# Side-chain swaps in a nanobody against ThiJ

How can a nanobody grip a surface that mixes charge with hydrocarbon? This site on ThiJ, a bacterial thiamine biosynthesis protein, sets acidic side chains and an arginine among nonpolar patches, and covering a charge without offering it a partner costs energy.

Target: MGIVKPLKTGRLAGKRIGILLESDFVEDEIAYYQRRFAEDGAEVRLLSRLWGQPSVTFSGHEHRGTIEVDGDLEQLDYHELLQFSALIVPSGMVADRLRYTEDVEHDSPALELLRRAFRIPSLVKAFSCHGLMLVPGAKDLVADRPVTCHNNL

Starting nanobody: QVQLVESGGGPVEAGGSLRLSCAASGRISSNYVMAWFRQAPGKEREFLSVLKSSGRIASIADSVKGRFTMSRDPAKITVYLQMNGLKPEDTAVYYCAASVVQIYGAGGSDKYYDDWGQGTQVTVSS

Here is the predicted structure of the unmutated complex.
């Protein structure tokens, strides 16, 4: 009888990592994060706007590989954010698409989430170098705070 | 590491049906997915379908949509590929694969799967 057991060990065991996602994600970048965090025992949650649907499917930039996302970033309140150890904004067009807003006088839902996340010191905020493009609309958030810029090769 | 064992292949006449099984054992992460691929002689490996740990089919290739269906035994860690309306061009070695990477479909997606079975031969006669 074969029994499949979850990986429960590693330096990130019990930790939850959120990755914000949209269309035109870079497949090798997302695969790298999923592999690396799983090797360290972390739970990886993919997050996006779901537009009232139970999930949304996105296509990648280079190979048209698909990812189905069922984590609704608009449904994360303060207590739910406290359950994450990190939020990652991937490179490229993902950051550009996360800036979309129906009302030009308001931040996008992703930027609003990041503003709330920056008020939680225990929650690491990580950006690829292209992910920092989401930040120019909220440059005051990063002026006095540690952030990580990571180039995916 | 996850160990994967395929079964259920064999000869079948065109228009017939087969059900392939893939039994998994070992250690997995909570984000684990299982997929079916196939490879005909002299061709690149082709993605067919992927099932999330929830039991939901996340993707299926257009070439087999409507004819092939992936499912899971809720009581066991076994996934199935039901193949109906088989054609000679379906002749291939069929592989079960698994990964924590949740990128599906498209050419070259096999590189995202870290664990593979040995394969089971399906031969469809005309």
């Amino acid at each position: 009888m074969g029994i499949v057991k979850p990986l429960k060990t590693g330096r990130l065991a019990g930790k939850r990592i959120g990755i914000l996602l949209e269309s035109d994600f870079v497949e090798d970048e997302i695969a790298y994060y999923q592999r690396r965090f799983a090797e360290d025992g972390a739970e990886v949650r993919l997050l996006s706007r779901l537009w009232g649907q139970p999930s949304v499917t996105f296509s990648g930039h280079e190979h048209r590989g698909t990812i189905e996302v069922d984590g609704d970033l608009e449904q994360l309140d303060y207590h739910e954010l406290l359950q994450f150890s990190a939020l990652i904004v991937p490179s490229g067009m993902v950051a550009d698409r996360l800036r979309y807003t129906e009302d030009v006088e308001h931040d996008s839902p992703a930027l609003e989430l990041l503003r709330r996340a920056f008020r939680i010191p225990s929650l690491v905020k990580a950006f690829s170098c292209h992910g920092l493009m989401l930040v120019p609309g909220a440059k005051d958030l990063v002026a006095d705070r540690p952030v990580t810029c990571h180039n995916n090769l | 590491q996850v160990q994967l064992v395929e079964s259920g292949g064999g000869p079948v006449e065109a228009g017939g049906s087969l059900r392939l099984s893939c039994a998994a054992s070992g250690r997995i992460s909570s984000n684990y997915v299982m997929a079916w691929f196939r490879q005909a002689p002299g061709k690149e490996r082709e993605f067919l379908s992927v099932l999330k740990s929830s039991g939901r089919i996340a993707s299926i290739a257009d070439s087999v949509k409507g004819r092939f269906t992936m499912s899971r035994d809720p009581a066991k860690i076994t996934v199935y590929l039901q193949m109906n309306g088989l054609k000679p061009e379906d002749t291939a070695v069929y592989y079960c694969a698994a990964s924590v990477v949740q990128i599906y479909g498209a050419g070259g997606s096999d590189k995202y799967y870290d664990d593979w079975g040995q394969g089971t031969q399906v031969t469809v006669s005309s």

Numbering is sequential along each chain, rather than by an antibody scheme. Every structure and binding verdict here comes from computation, not measurement. Each mutant is compared with the template, the best design so far, and all swaps are in the nanobody.

## Threonine in place of Ser109, phenylalanine in place of Tyr112

Q: In CDR3, Ser109 has no steady contact, while Tyr112 lies against the target's Glu27 and Ala31 and hydrogen-bonds to its Asp28 and, through the backbone, Arg35. What does swapping both do?

A: The mutant is predicted to bind better and becomes the template. Thr109 grazes the target's Gly65. Phe112 keeps the packing and adds the target's His63, but loses both hydrogen bonds. Neither swap can be credited from this comparison alone.

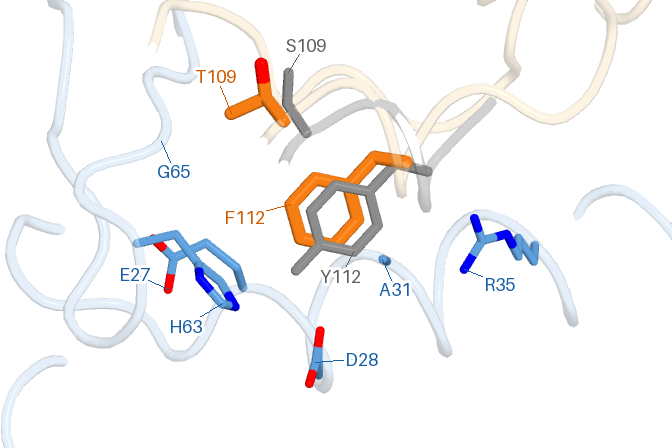
Thr109 and Phe112 with target Glu27, Asp28, His63 and Gly65; old side chains are gray, new ones orange and target residues blue. Here and below, any dashes link polar atoms that lie close in one sampled model; the text counts only contacts that most of the models share.

## Leucine in place of Ile103, aspartate in place of Phe112

Q: In CDR3, Ile103 rests on the target's Phe25, Glu27, Ala31 and Gly65, and Phe112 on its Glu27, Ala31 and His63. How do leucine and aspartate fare?

A: Predicted binding is far worse, and no reliable pose emerges. Aspartate may be repelled by the target's Glu27 and Asp28, though leucine's different branching could also contribute.

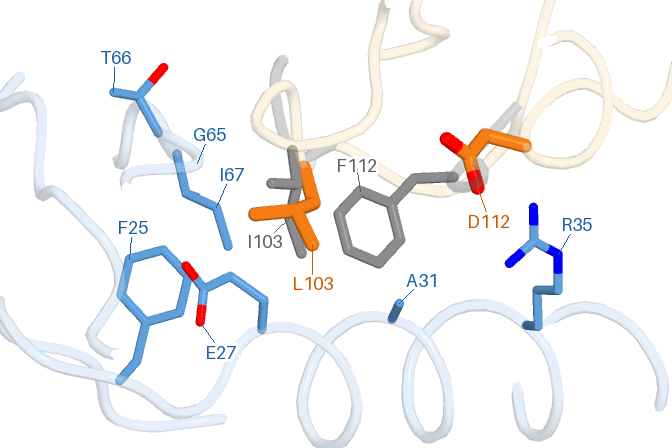
Leu103 and Asp112 with target Phe25, Glu27 and Ala31.

## Glutamine in place of Val101

Q: Val101 of CDR3 sits against the target's Ala31 and Arg35. Can glutamine do the same?

A: This mutant is predicted to bind far worse and cannot be placed with confidence. A longer, polar side chain probably fits poorly where compact valine meets the helix.

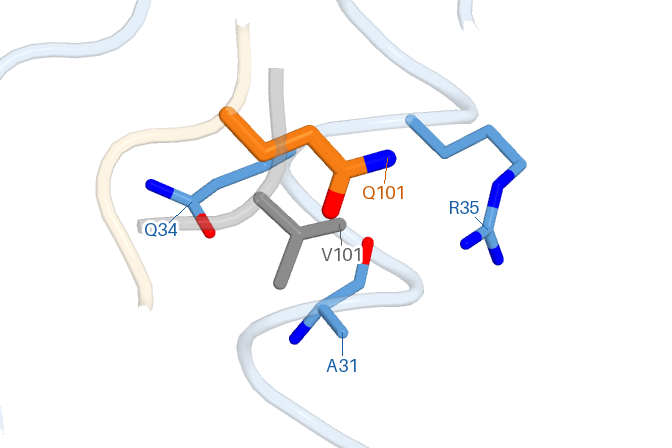
Gln101 with target Ala31, Gln34 and Arg35.

## Tyrosine in place of Phe112

Q: Phe112 covers the target's Glu27, Ala31 and His63. What does restoring the hydroxyl do?

A: Predicted binding improves, and this becomes the template. Tyr112 regains its hydrogen bonds to the target's Asp28 and Arg35, so the hydroxyl likely gives the carboxylate a partner. Only Thr109 now differs from the start, pointing to it as the source of the earlier gain, although its faint contact hardly explains why.

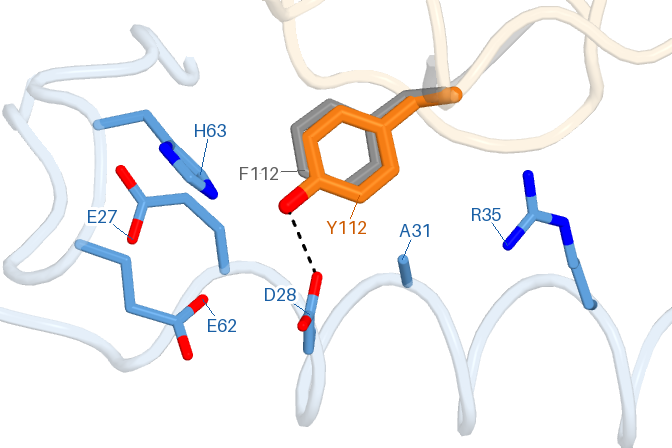
Tyr112 with target Glu27, Asp28, Ala31 and Arg35.

## Tryptophan in place of Tyr112

Q: Tyr112 packs against the target's Glu27 and Ala31 and bonds to its Asp28 and Arg35. How does a larger ring compare?

A: Tryptophan is predicted to bind worse. It touches the target's Glu27, Asp28, Ala31 and His63 but makes neither hydrogen bond, suggesting that broader coverage cannot replace a well-placed hydroxyl.

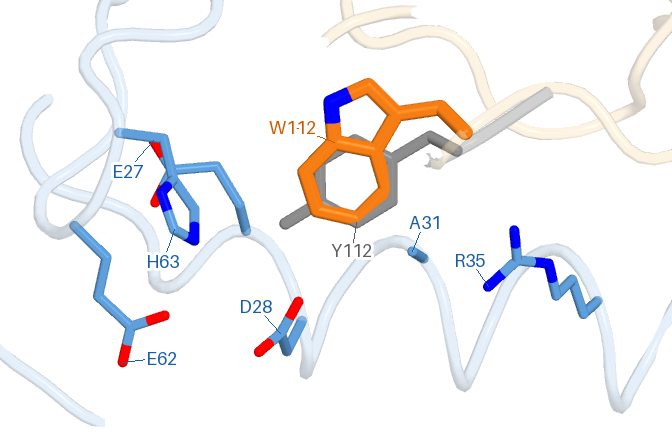
Trp112 with target Glu27, Asp28, Ala31 and His63.

## Asparagine in place of Tyr112

Q: Can a small amide take over Tyr112's packing and its bond to the target's Asp28?

A: The prediction is for worse binding. Asn112 keeps only the backbone hydrogen bond to the target's Arg35, and is probably too short to do the ring's work.

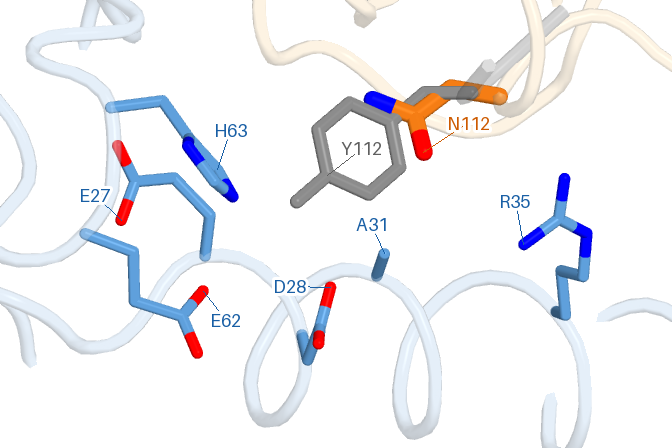
Asn112 with target Glu27, Asp28 and Arg35.

## Asparagine in place of Ser29, arginine in place of Val100

Q: Ser29 in CDR1 brushes the target's Ala38, and Val100 in CDR3 leans on its Arg35 and Ala38. What follows from changing both?

A: The pair is predicted to bind far worse, with no trustworthy pose. Arg100 would bring bulk and positive charge beside the target's Arg35, a plausible cause that this mutant does not isolate.

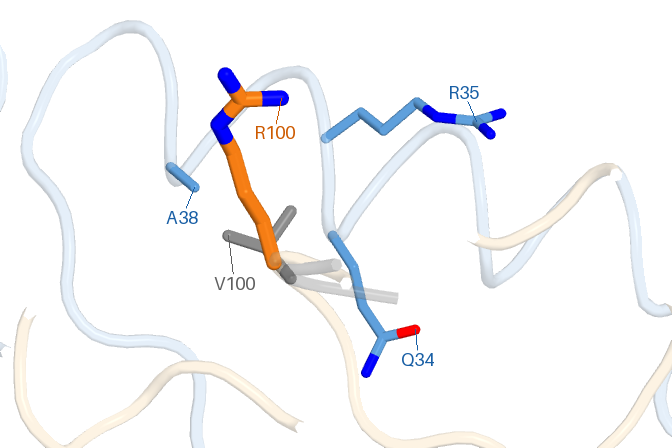
Arg100, laid onto the template's pose, with target Gln34, Arg35 and Ala38.

## Glycine in place of Arg27, phenylalanine in place of Ile103

Q: Arg27 in CDR1 skims the target's Lys5, Pro6 and Lys8, while Ile103 contacts its Phe25, Glu27, Gly65 and Ile67. What happens with glycine and phenylalanine?

A: Predicted binding falls sharply. Gly27 has no steady contact, and Phe103 meets the target's Phe25, Glu27, Ile30, Ala31 and Ile67. The pose shifts, and CDR1 loses its hold on the target's Val4, Lys5 and Val44. Either the bulky ring or glycine's flexibility could be responsible.

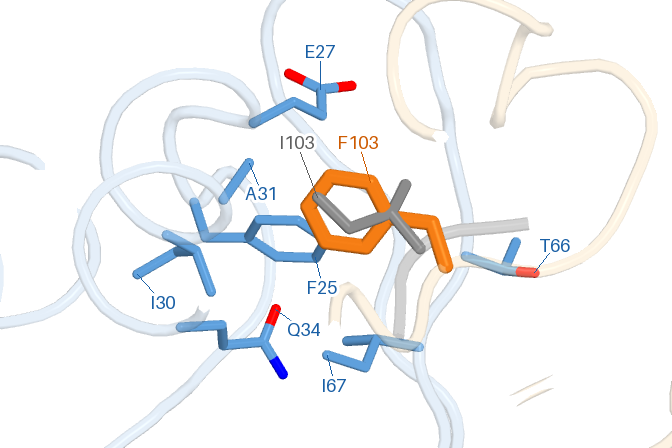
Phe103 with target Phe25, Glu27, Ile30, Ala31 and Ile67.

## Leucine in place of Ala58

Q: Ala58 in CDR2 only just reaches the target's Glu68. What does a longer side chain do?

A: Leucine is predicted to bind better and joins the template. It packs against the target's Glu68, probably covering the hydrocarbon part of that side chain. The nanobody's Lys76 also gains contact with the target's Met1, and Tyr112 now packs against its Asp28.

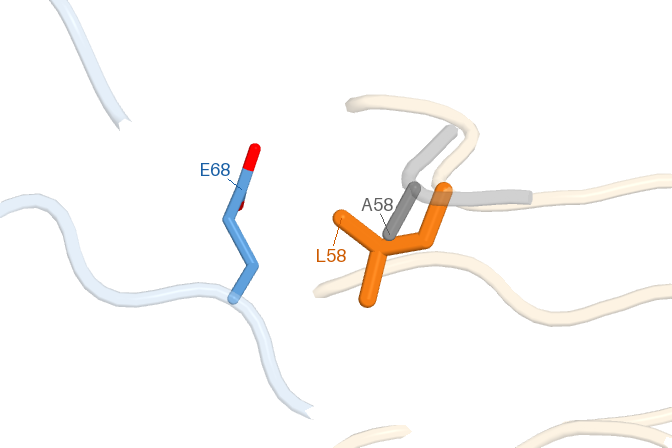
Leu58 with target Glu68.

## Aspartate in place of Arg27, isoleucine in place of Tyr112

Q: Arg27 lightly touches the target's Val4, Lys5 and Leu7. Tyr112 now covers its Glu27, Asp28, Ala31 and His63, bonding to Asp28. How does this double swap fare?

A: It is predicted to bind worse. Asp27 finds no steady partner, Ile112 makes only a backbone hydrogen bond to the target's Arg35, and the pose moves. Losing the ring is a likely cause, but Asp27 may share the blame.

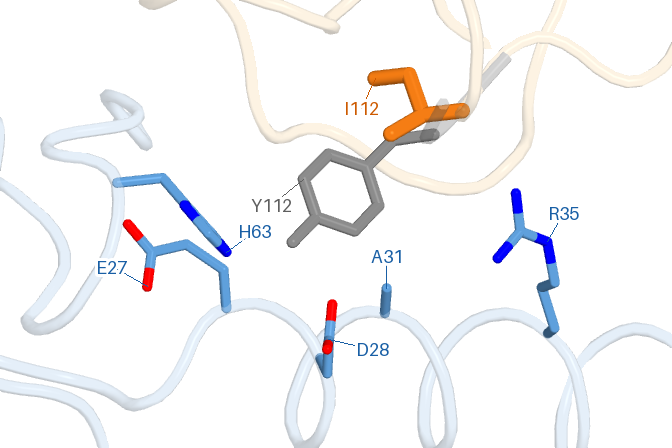
Ile112 with target Glu27, Asp28, Arg35 and His63.

## Valine in place of Tyr112

Q: What if valine alone replaces Tyr112 on the target's Glu27, Asp28, Ala31 and His63?

A: Worse binding is predicted. Val112 offers just a backbone bond to the target's Arg35, and neighboring Lys111 loses its salt bridge to the target's Asp28. The ring may help position this stretch of CDR3.

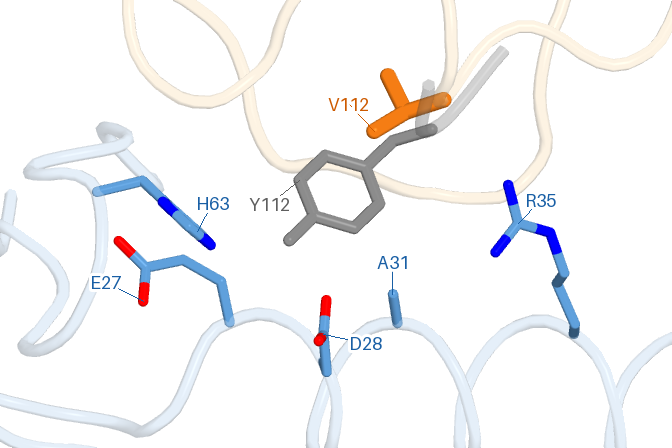
Val112 with target Asp28, Ala31 and Arg35.

## Asparagine in place of Asp114

Q: Asp114 in CDR3 packs against the target's Arg35 and forms a salt bridge with it. Does the charge matter?

A: Predicted binding is about the same, so the template stays. Asn114 merely grazes that arginine. The bridge seems to add little, perhaps because water competes for both charges.

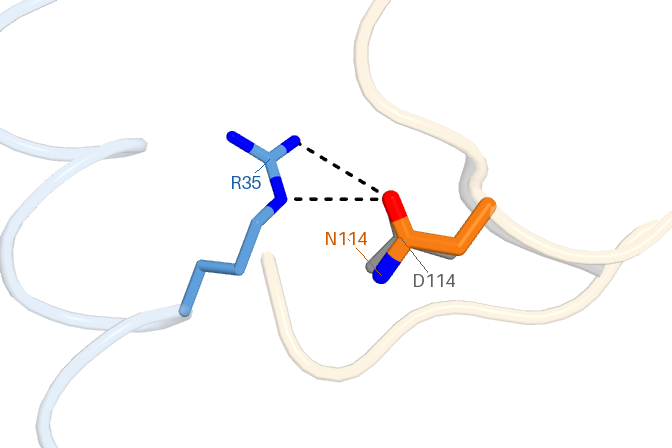
Asn114 with target Arg35.

## Asparagine in place of Ser29

Q: Ser29 is in faint contact with the target's Leu7 and Ala38. What does asparagine do by itself?

A: The prediction hardly changes, and the swap is not kept. Asn29 brushes the target's Ala38 and Ala42. This tolerance implicates Arg100 in the earlier paired loss.

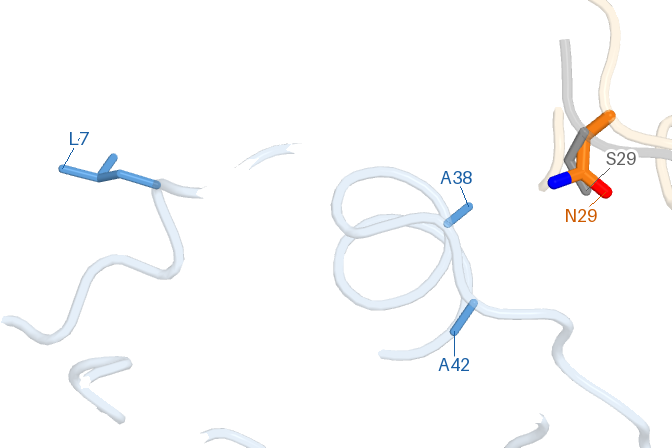
Asn29 with target Leu7, Ala38 and Ala42.

## Leucine in place of Ile28

Q: Ile28 in CDR1 rests on the target's Val4 and pairs backbone to backbone with its Lys5. Does branching matter here?

A: The mutant is predicted to bind about equally well, leaving the template unchanged. Leu28 loses the backbone bond but still meets the target's Val4, which apparently accepts either shape.

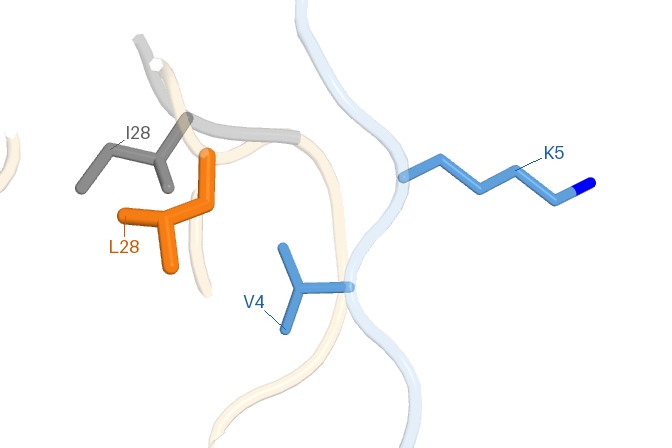
Leu28 with target Val4 and Lys5.

## Histidine in place of Tyr104

Q: Tyr104 in CDR3 lies against the target's Thr66, and their backbones hydrogen-bond. How does histidine compare?

A: It is predicted to bind worse. His104 keeps both interactions and even adds hydrogen bonds to that threonine, so the local contacts do not explain the drop. Elsewhere, the nanobody loses packing against the target's Met1, Gly2 and Asp28.

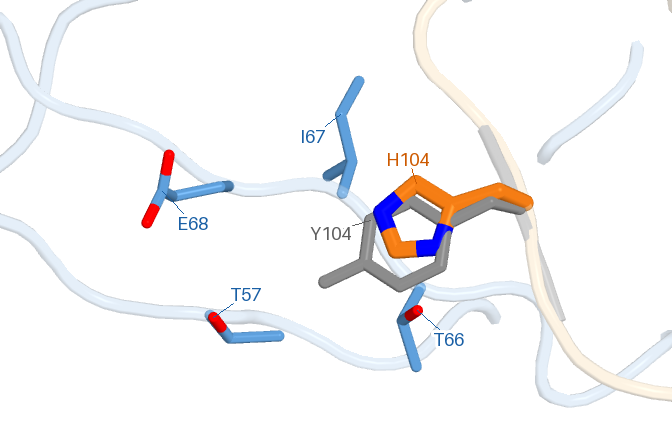
His104 with target Thr57, Thr66, Ile67 and Glu68.

## Glutamate in place of Tyr113, tyrosine in place of Asp114

Q: In CDR3, Tyr113 skims the target's Arg35, while Asp114 forms a salt bridge with it. What if acid and ring trade places?

A: Predicted binding is much worse. Glu113 only grazes the arginine, and Tyr114 has no steady contact. Since asparagine was tolerated at 114, the lost bridge alone is an unlikely explanation; either swap may disturb the loop's shape.

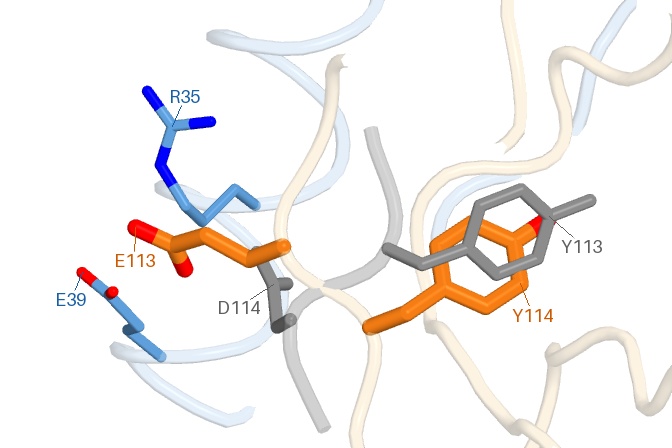
Glu113 and Tyr114 with target Arg35 and Glu39.

## Serine in place of Tyr112

Q: Tyr112 presents a hydroxyl to the target's Asp28 while covering its Glu27, Ala31 and His63. Can serine's hydroxyl substitute?

A: Serine is predicted to bind far worse. It scarcely touches the target's Arg35, and the nanobody's Lys111 loses its bonds to the target's Asp28 and Arg35. The hydroxyl seems useful only with a ring to carry it into place.

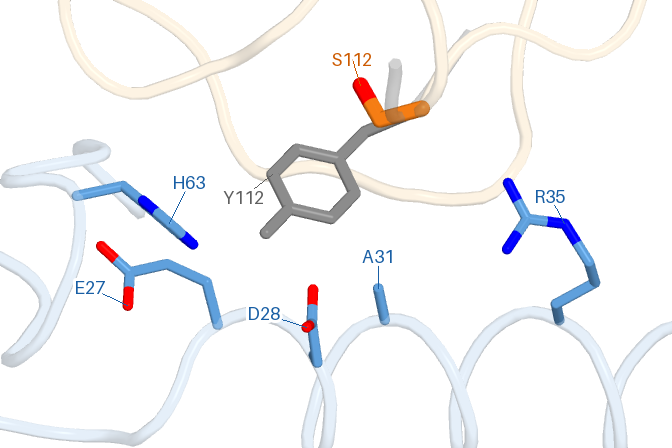
Ser112 with target Glu27, Asp28 and Arg35.

## The resulting design

The best design carries leucine in place of Ala58 and threonine in place of Ser109. It is predicted to bind far better than the start, with a confidently modelled interface.

Final nanobody: QVQLVESGGGPVEAGGSLRLSCAASGRISSNYVMAWFRQAPGKEREFLSVLKSSGRILSIADSVKGRFTMSRDPAKITVYLQMNGLKPEDTAVYYCAASVVQIYGAGGTDKYYDDWGQGTQVTVSS

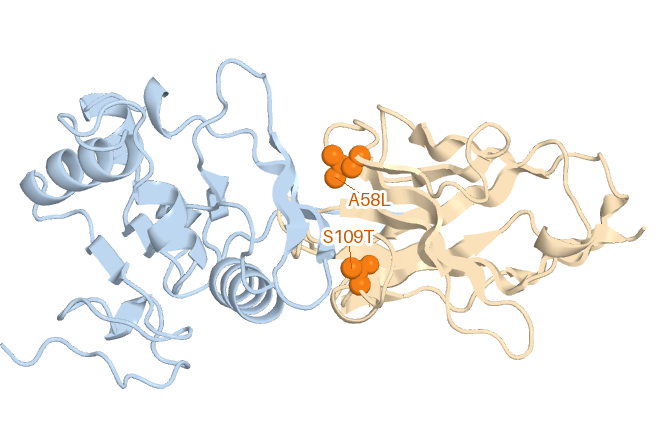
The final complex, with the target pale blue, the nanobody pale orange and side chains that differ from the start as orange spheres.

## What this target wants

The predictions favor a CDR3 fitted closely to the target's helix around Glu27 to Ala38. Nanobody position 112 prefers tyrosine, which combines ring packing with a hydrogen bond to the target's Asp28. Compact valines suit 101 and probably 100, and tyrosine outdoes histidine at 104. Isoleucine is the safest choice at 103, though its alternatives were tried only in pairs.

Beyond this core, the predictions favor threonine at 109 and leucine at 58, the latter beside the target's Glu68, which the nanobody's Lys52 and Arg56 hold through salt bridges. Positions 28, 29 and 114 tolerate the conservative swaps tried. The swaps to avoid are those that remove the ring or hydroxyl at 112, put long polar side chains at 101 or probably 100, or exchange the ring and acid at 113 and 114.